The target is a HicB family antitoxin from a type II toxin-antitoxin system in FCB group bacteria, possibly just one domain of it: MYKYPMQLYWSEDDDAFIVEVPDLPGCAADGPTPEEAVKEAQAAIDRWLWVAREEGWKIPECSSRPLQTAS

The starting binder is a nanobody: QVKLEESGGGLVQAGGSLRLSCAASERLFHNYDMAWFRQAPGAEREFVAVIIWIPPKTYYADSVKGRFTISRDNAKVTVYLQMNNLKREDTAVYFCAVIPLGEDPLNEEEYDYWGQGTQVTVSS

The site centers on a target helix running through E40, R47, W50, V51 and E55, beside a strand carrying D30. Numbering is sequential along each chain, and residues belong to the nanobody unless marked as the target's. All structures and effects come from comparing computer predictions, not from measurements. Each step modifies the reference, meaning the best design so far.

## Step 1: Y59S, E103M, D104E

Y59 rests against target W50 and E54 and hydrogen-bonds to target E55. E103's backbone bonds to target R47, and D104 grazes target W50. Predicted affinity falls, and the nanobody cannot be placed reliably. Losing the tyrosine ring may contribute.

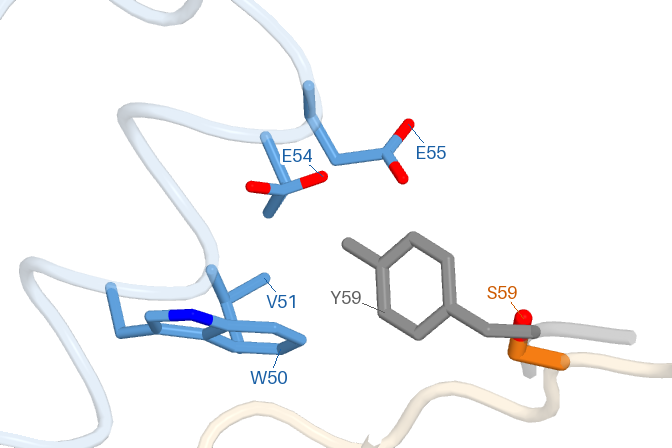
Y59S near target W50, E54 and E55, with the old side chain gray, the new one orange and target residues blue. Dashes in these pictures mark polar contacts in a single prediction; the text counts only contacts that most of the models share.

## Step 2: F29I, P55L, Y59L

F29 touches target D30, P55 nestles against target W48, V51 and W57, and Y59 covers target W50 and E54. Predicted affinity falls, leaving no dependable pose. The replacements are all hydrophobic, so greasiness alone seems insufficient.

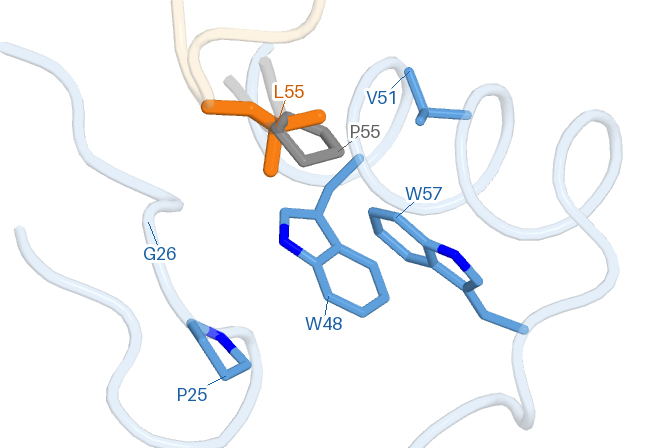
P55L beside target W48, V51 and W57.

## Step 3: F29I, P55L, L101I

The same swaps by target D30 and W48 now accompany one at L101, which lies on target A43, A44 and R47. Again predicted affinity falls and placement is uncertain. The shared pair could be responsible, though isoleucine's branching may also matter.

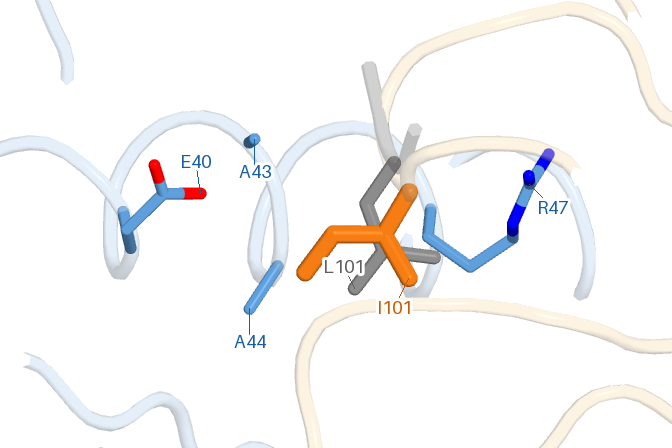
L101I near target A43, A44 and R47.

## Step 4: N31R, E103D

N31 touches target E40 and hydrogen-bonds to the backbone of target D30, while E103's backbone bonds to target R47. Predicted affinity rises, and both swaps enter the reference.

D103 keeps its backbone bond, but R31 only brushes target E40, so the contacts do not explain the gain. A positive charge may suit this acidic patch.

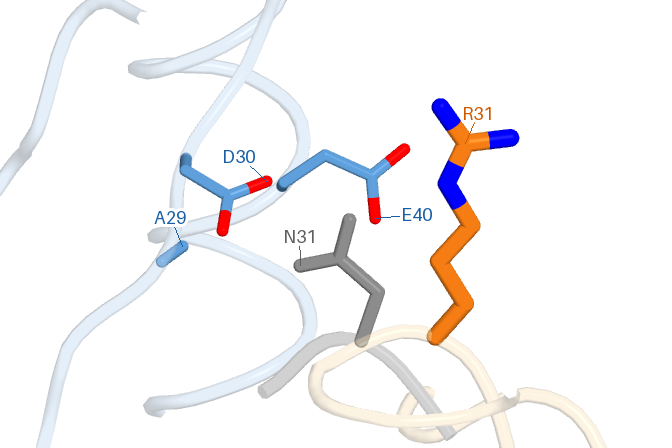
N31R beside target A29, D30 and E40.

## Step 5: L101F, D104E

L101 sits against target A43, A44 and R47, and in this reference D104 hydrogen-bonds to target W50. The result is a fall in predicted affinity. Both new residues keep those contacts, leaving the cause unclear, though a bulky ring may fit less comfortably against the helix.

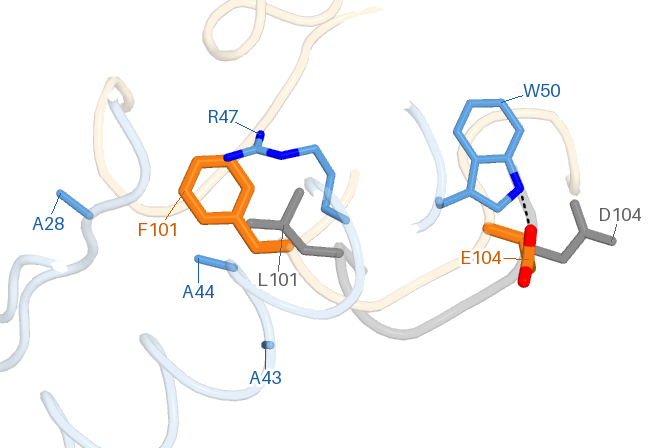
L101F and D104E with target A43, A44, R47 and W50.

## Step 6: L101P, D103E

Both old residues meet target R47, L101 by packing and D103 through its backbone. Predicted affinity falls sharply, with no reliable pose. Since the starting design accommodates E103, suspicion rests on proline, which restricts the backbone and lacks an amide hydrogen.

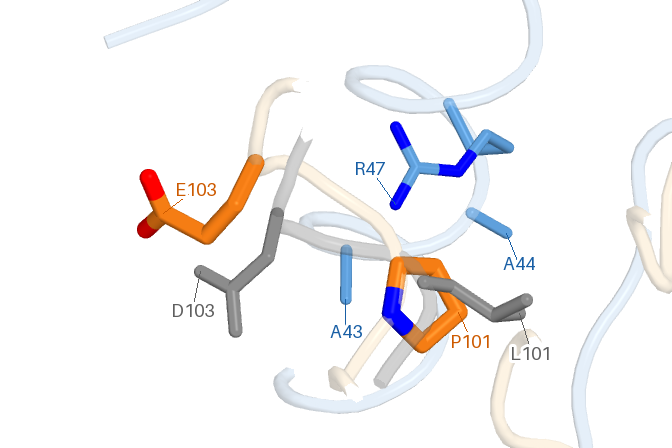
L101P and D103E near target A43, A44 and R47.

## Step 7: I54V, P55S

In CDR2, I54 touches target G26, and P55 meets target W48, V51 and W57. Predicted affinity falls steeply, and no convincing complex emerges. Both swaps remove nonpolar surface that this hydrophobic patch probably favors.

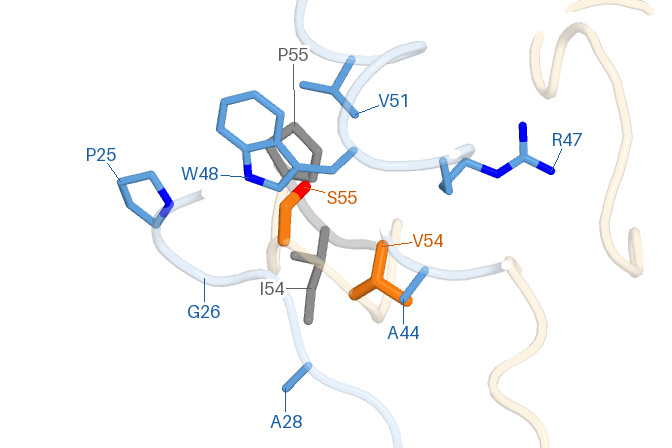
I54V and P55S by target G26, W48 and V51.

## Step 8: Y59N, L106E

Y59 and L106 both lean on target W50. A large fall in predicted affinity follows. The new contacts are uncertain, but an amide and a carboxylate are likely poor substitutes against tryptophan's broad ring.

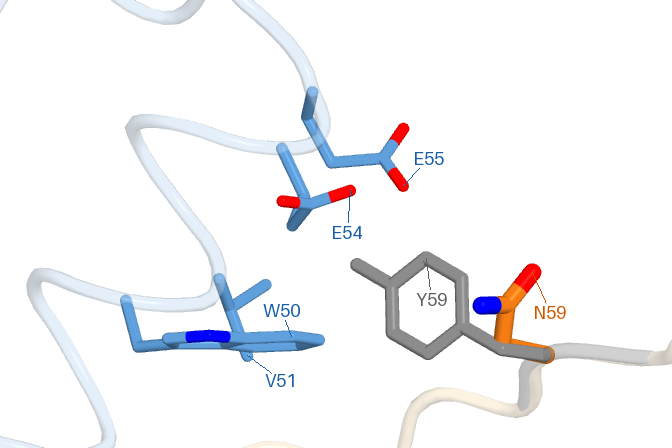
Y59N laid onto the reference pose, near target W50, E54 and E55.

## Step 9: I52V, L101M, G102A

I52 contacts target R47 and V51, L101 covers target A43, A44 and R47, and G102 skims target A43 and D46. Predicted affinity falls a long way, with the pose unresolved. Even conservative swaps may spoil a close fit, as valine shortens the reach and alanine adds bulk near the helix.

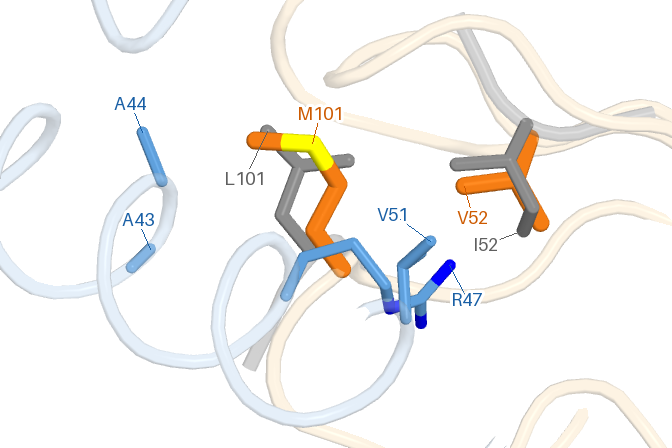
L101M and I52V with target A43, A44, R47 and V51.

## Step 10: P55M, Y59R, D103G

P55 lies against target W48, V51 and W57, Y59 against target W50 and E54, and D103's backbone bonds to target R47. Predicted affinity falls heavily, without a trustworthy pose. Losing two rings while loosening CDR3 is a plausible cause.

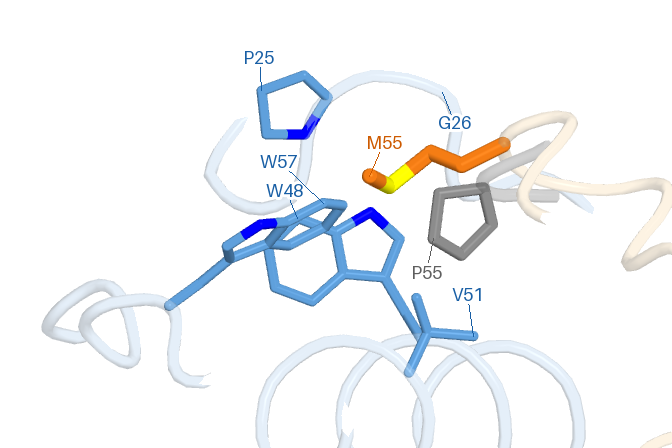
P55M among target G26, W48, V51 and W57.

## Step 11: H30R, I99V, L106Y

H30 touches target A28 and A29 and hydrogen-bonds to target D30. I99 grazes target R47, and L106 rests on target W50. Predicted affinity rises, and all three swaps carry forward.

R30 forms a salt bridge with target D30, V99 stays marginal, and Y106 keeps the contact with target W50, now joined by I52. Charge pairing and better packing could both contribute.

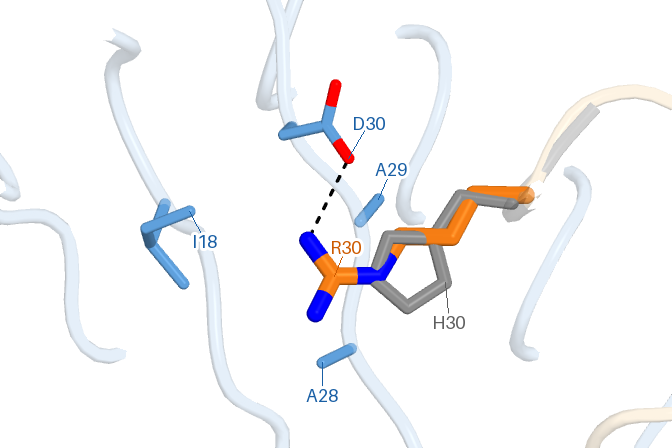
H30R beside target A28, A29 and D30.

## Step 12: P100G, G102S

P100's backbone hydrogen-bonds to target R47, while G102 lightly contacts target A43 and D46. Predicted affinity falls sharply, and the nanobody has no clear placement. Proline and glycine have unusual backbone preferences, so these swaps may reshape CDR3.

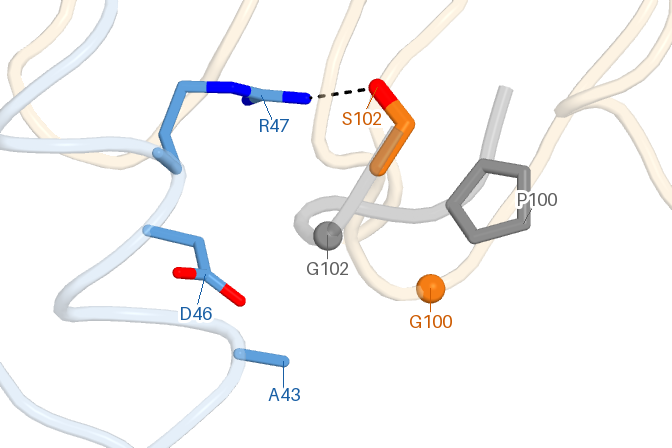
G102S and P100G near target A43, D46 and R47.

## Step 13: N107E, E110K

Neither N107 nor E110 makes lasting contact with the target. Predicted affinity rises, making this the new reference. The new residues have no steady contacts either, so any explanation is tentative, perhaps a shift in loop shape or charge distribution.

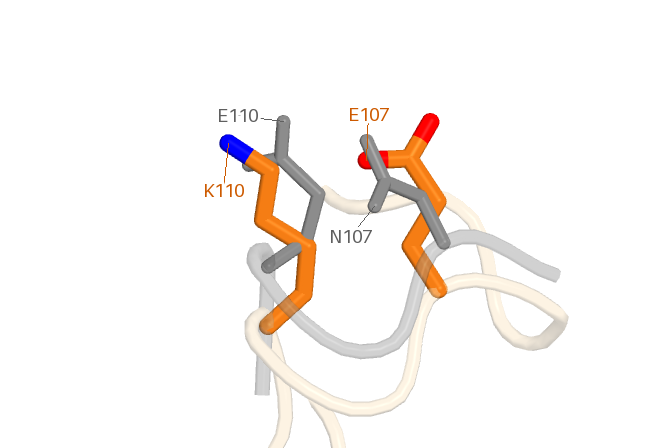
N107E and E110K, with no target residue near enough to draw.

## Step 14: P105S, Y106W

P105 presses against target R47 and W50, and Y106 shares that tryptophan. The fall in predicted affinity is large, and no pose can be trusted. Serine may give up proline's packing and stiffness, or the larger ring at 106 may crowd the site.

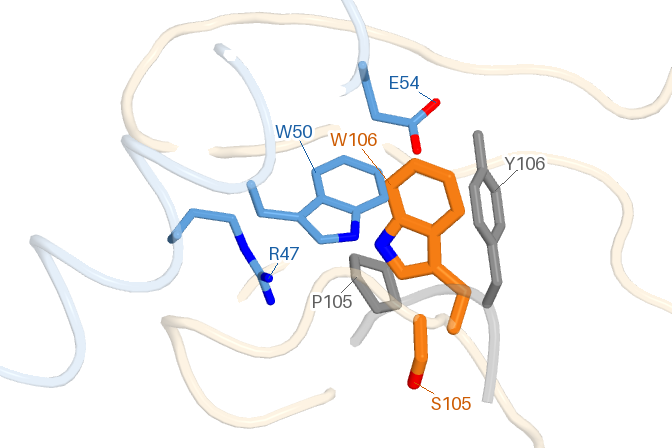
P105S and Y106W laid onto the reference pose, by target R47, W50 and E54.

## Step 15: F29L, P100E

F29 now only brushes target D30, and P100's backbone bonds to target R47. Predicted affinity falls steeply. E100 preserves the bond, but L29 has no steady contact and R30 loses its packing on target A29. Proline may offer something beyond that bond, such as rigidity.

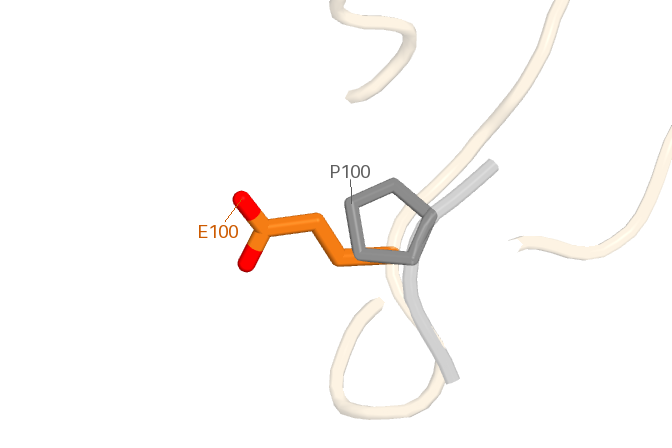
P100E, with no target residue within drawing range.

## Step 16: P100I, D103S

Both old residues hold target R47 through backbone hydrogen bonds. Predicted affinity falls far below the reference.

The replacements make only glancing contacts. Backbone bonds from L101 to target R47 and from R31 to target D30's main chain also vanish, as does R30's contact with target A29. Such widespread losses suggest that the whole nanobody shifts.

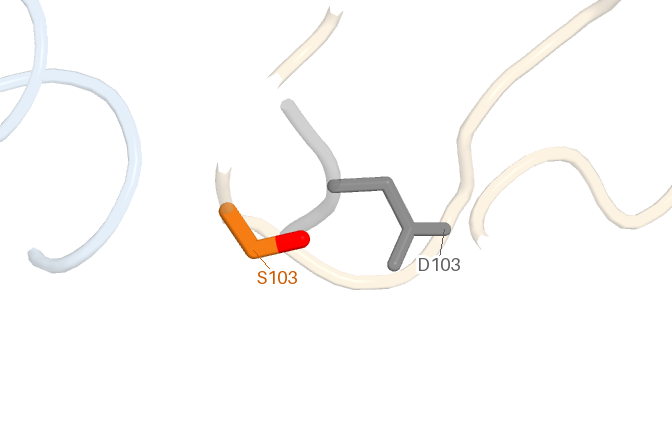
D103S, with no target residue close enough to show.

## Step 17: P55M, P105Y

P55 meets target W48, V51 and W57, while P105 meets target R47 and W50. Predicted affinity falls greatly, and the pose becomes uncertain. Compact, rigid prolines may fit these surfaces better than larger side chains.

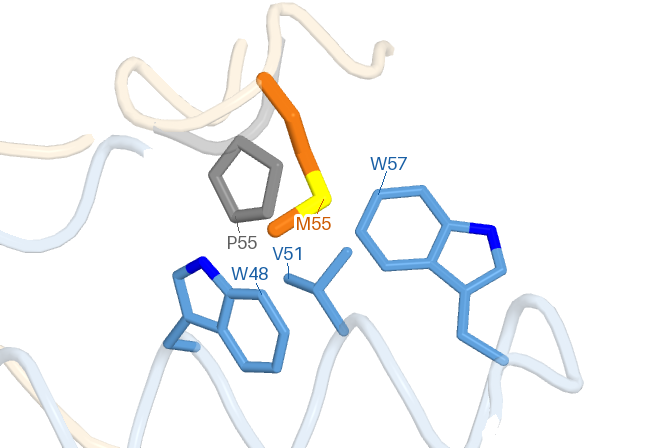
P55M next to target W48, V51 and W57.

## Step 18: K57A, D103G

K57 stretches across target V51, E55 and W57, forming a salt bridge with that glutamate. D103's backbone bonds to target R47. Predicted affinity falls sharply.

A57 just reaches target V51, and G103 grazes target D46. L101 also loses a backbone bond to target R47, and R30 its contact with target A29. The missing salt bridge and a looser CDR3 are both plausible causes.

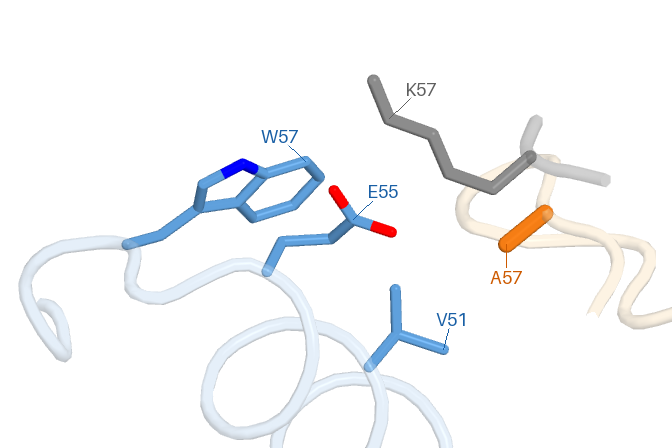
K57A near target V51, E55 and W57.

## What this target wants

The best design comes from step 13 and combines H30R, N31R, I99V, E103D, L106Y, N107E and E110K: QVKLEESGGGLVQAGGSLRLSCAASERLFRRYDMAWFRQAPGAEREFVAVIIWIPPKTYYADSVKGRFTISRDNAKVTVYLQMNNLKREDTAVYFCAVVPLGDDPYEEEKYDYWGQGTQVTVSS

Its predicted affinity is far above the start's, though confidence in the modelled interface is only moderate.

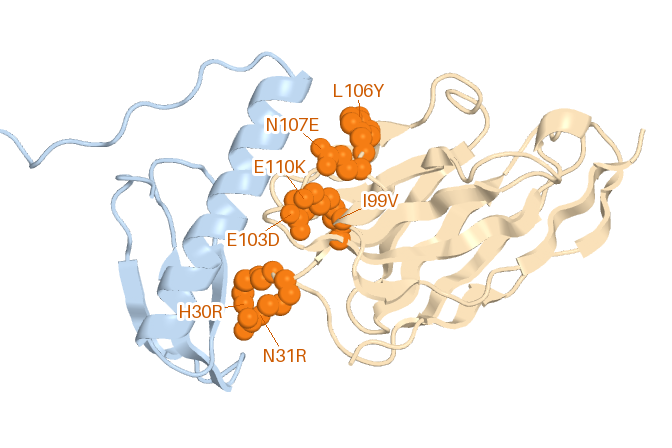
The final complex, with the target pale blue, the binder pale orange and side chains that differ from the start as orange spheres.

The predictions favor complementary charges around a snug hydrophobic center. In the final model, R30 pairs with target D14 and D30, R31 with target D30 and E40, D33 with target R47, and K57 with target E55.

For packing, they favor aliphatic I52 and L101 along the helix, I54 by target G26, and compact P55 against target W48, V51 and W57. The rings of Y59, P105 and Y106 gather around target W50. The backbones of P100, L101 and D103 hydrogen-bond to target R47, so CDR3's shape probably matters alongside its chemistry.

The predictions argue against replacing the prolines at 55, 100 and 105, reshaping L101, enlarging G102, trimming K57 or D103, and placing small polar or acidic residues at 59 and 106. Because every step combines swaps, these preferences are inferred from patterns, and no single swap's effect is isolated.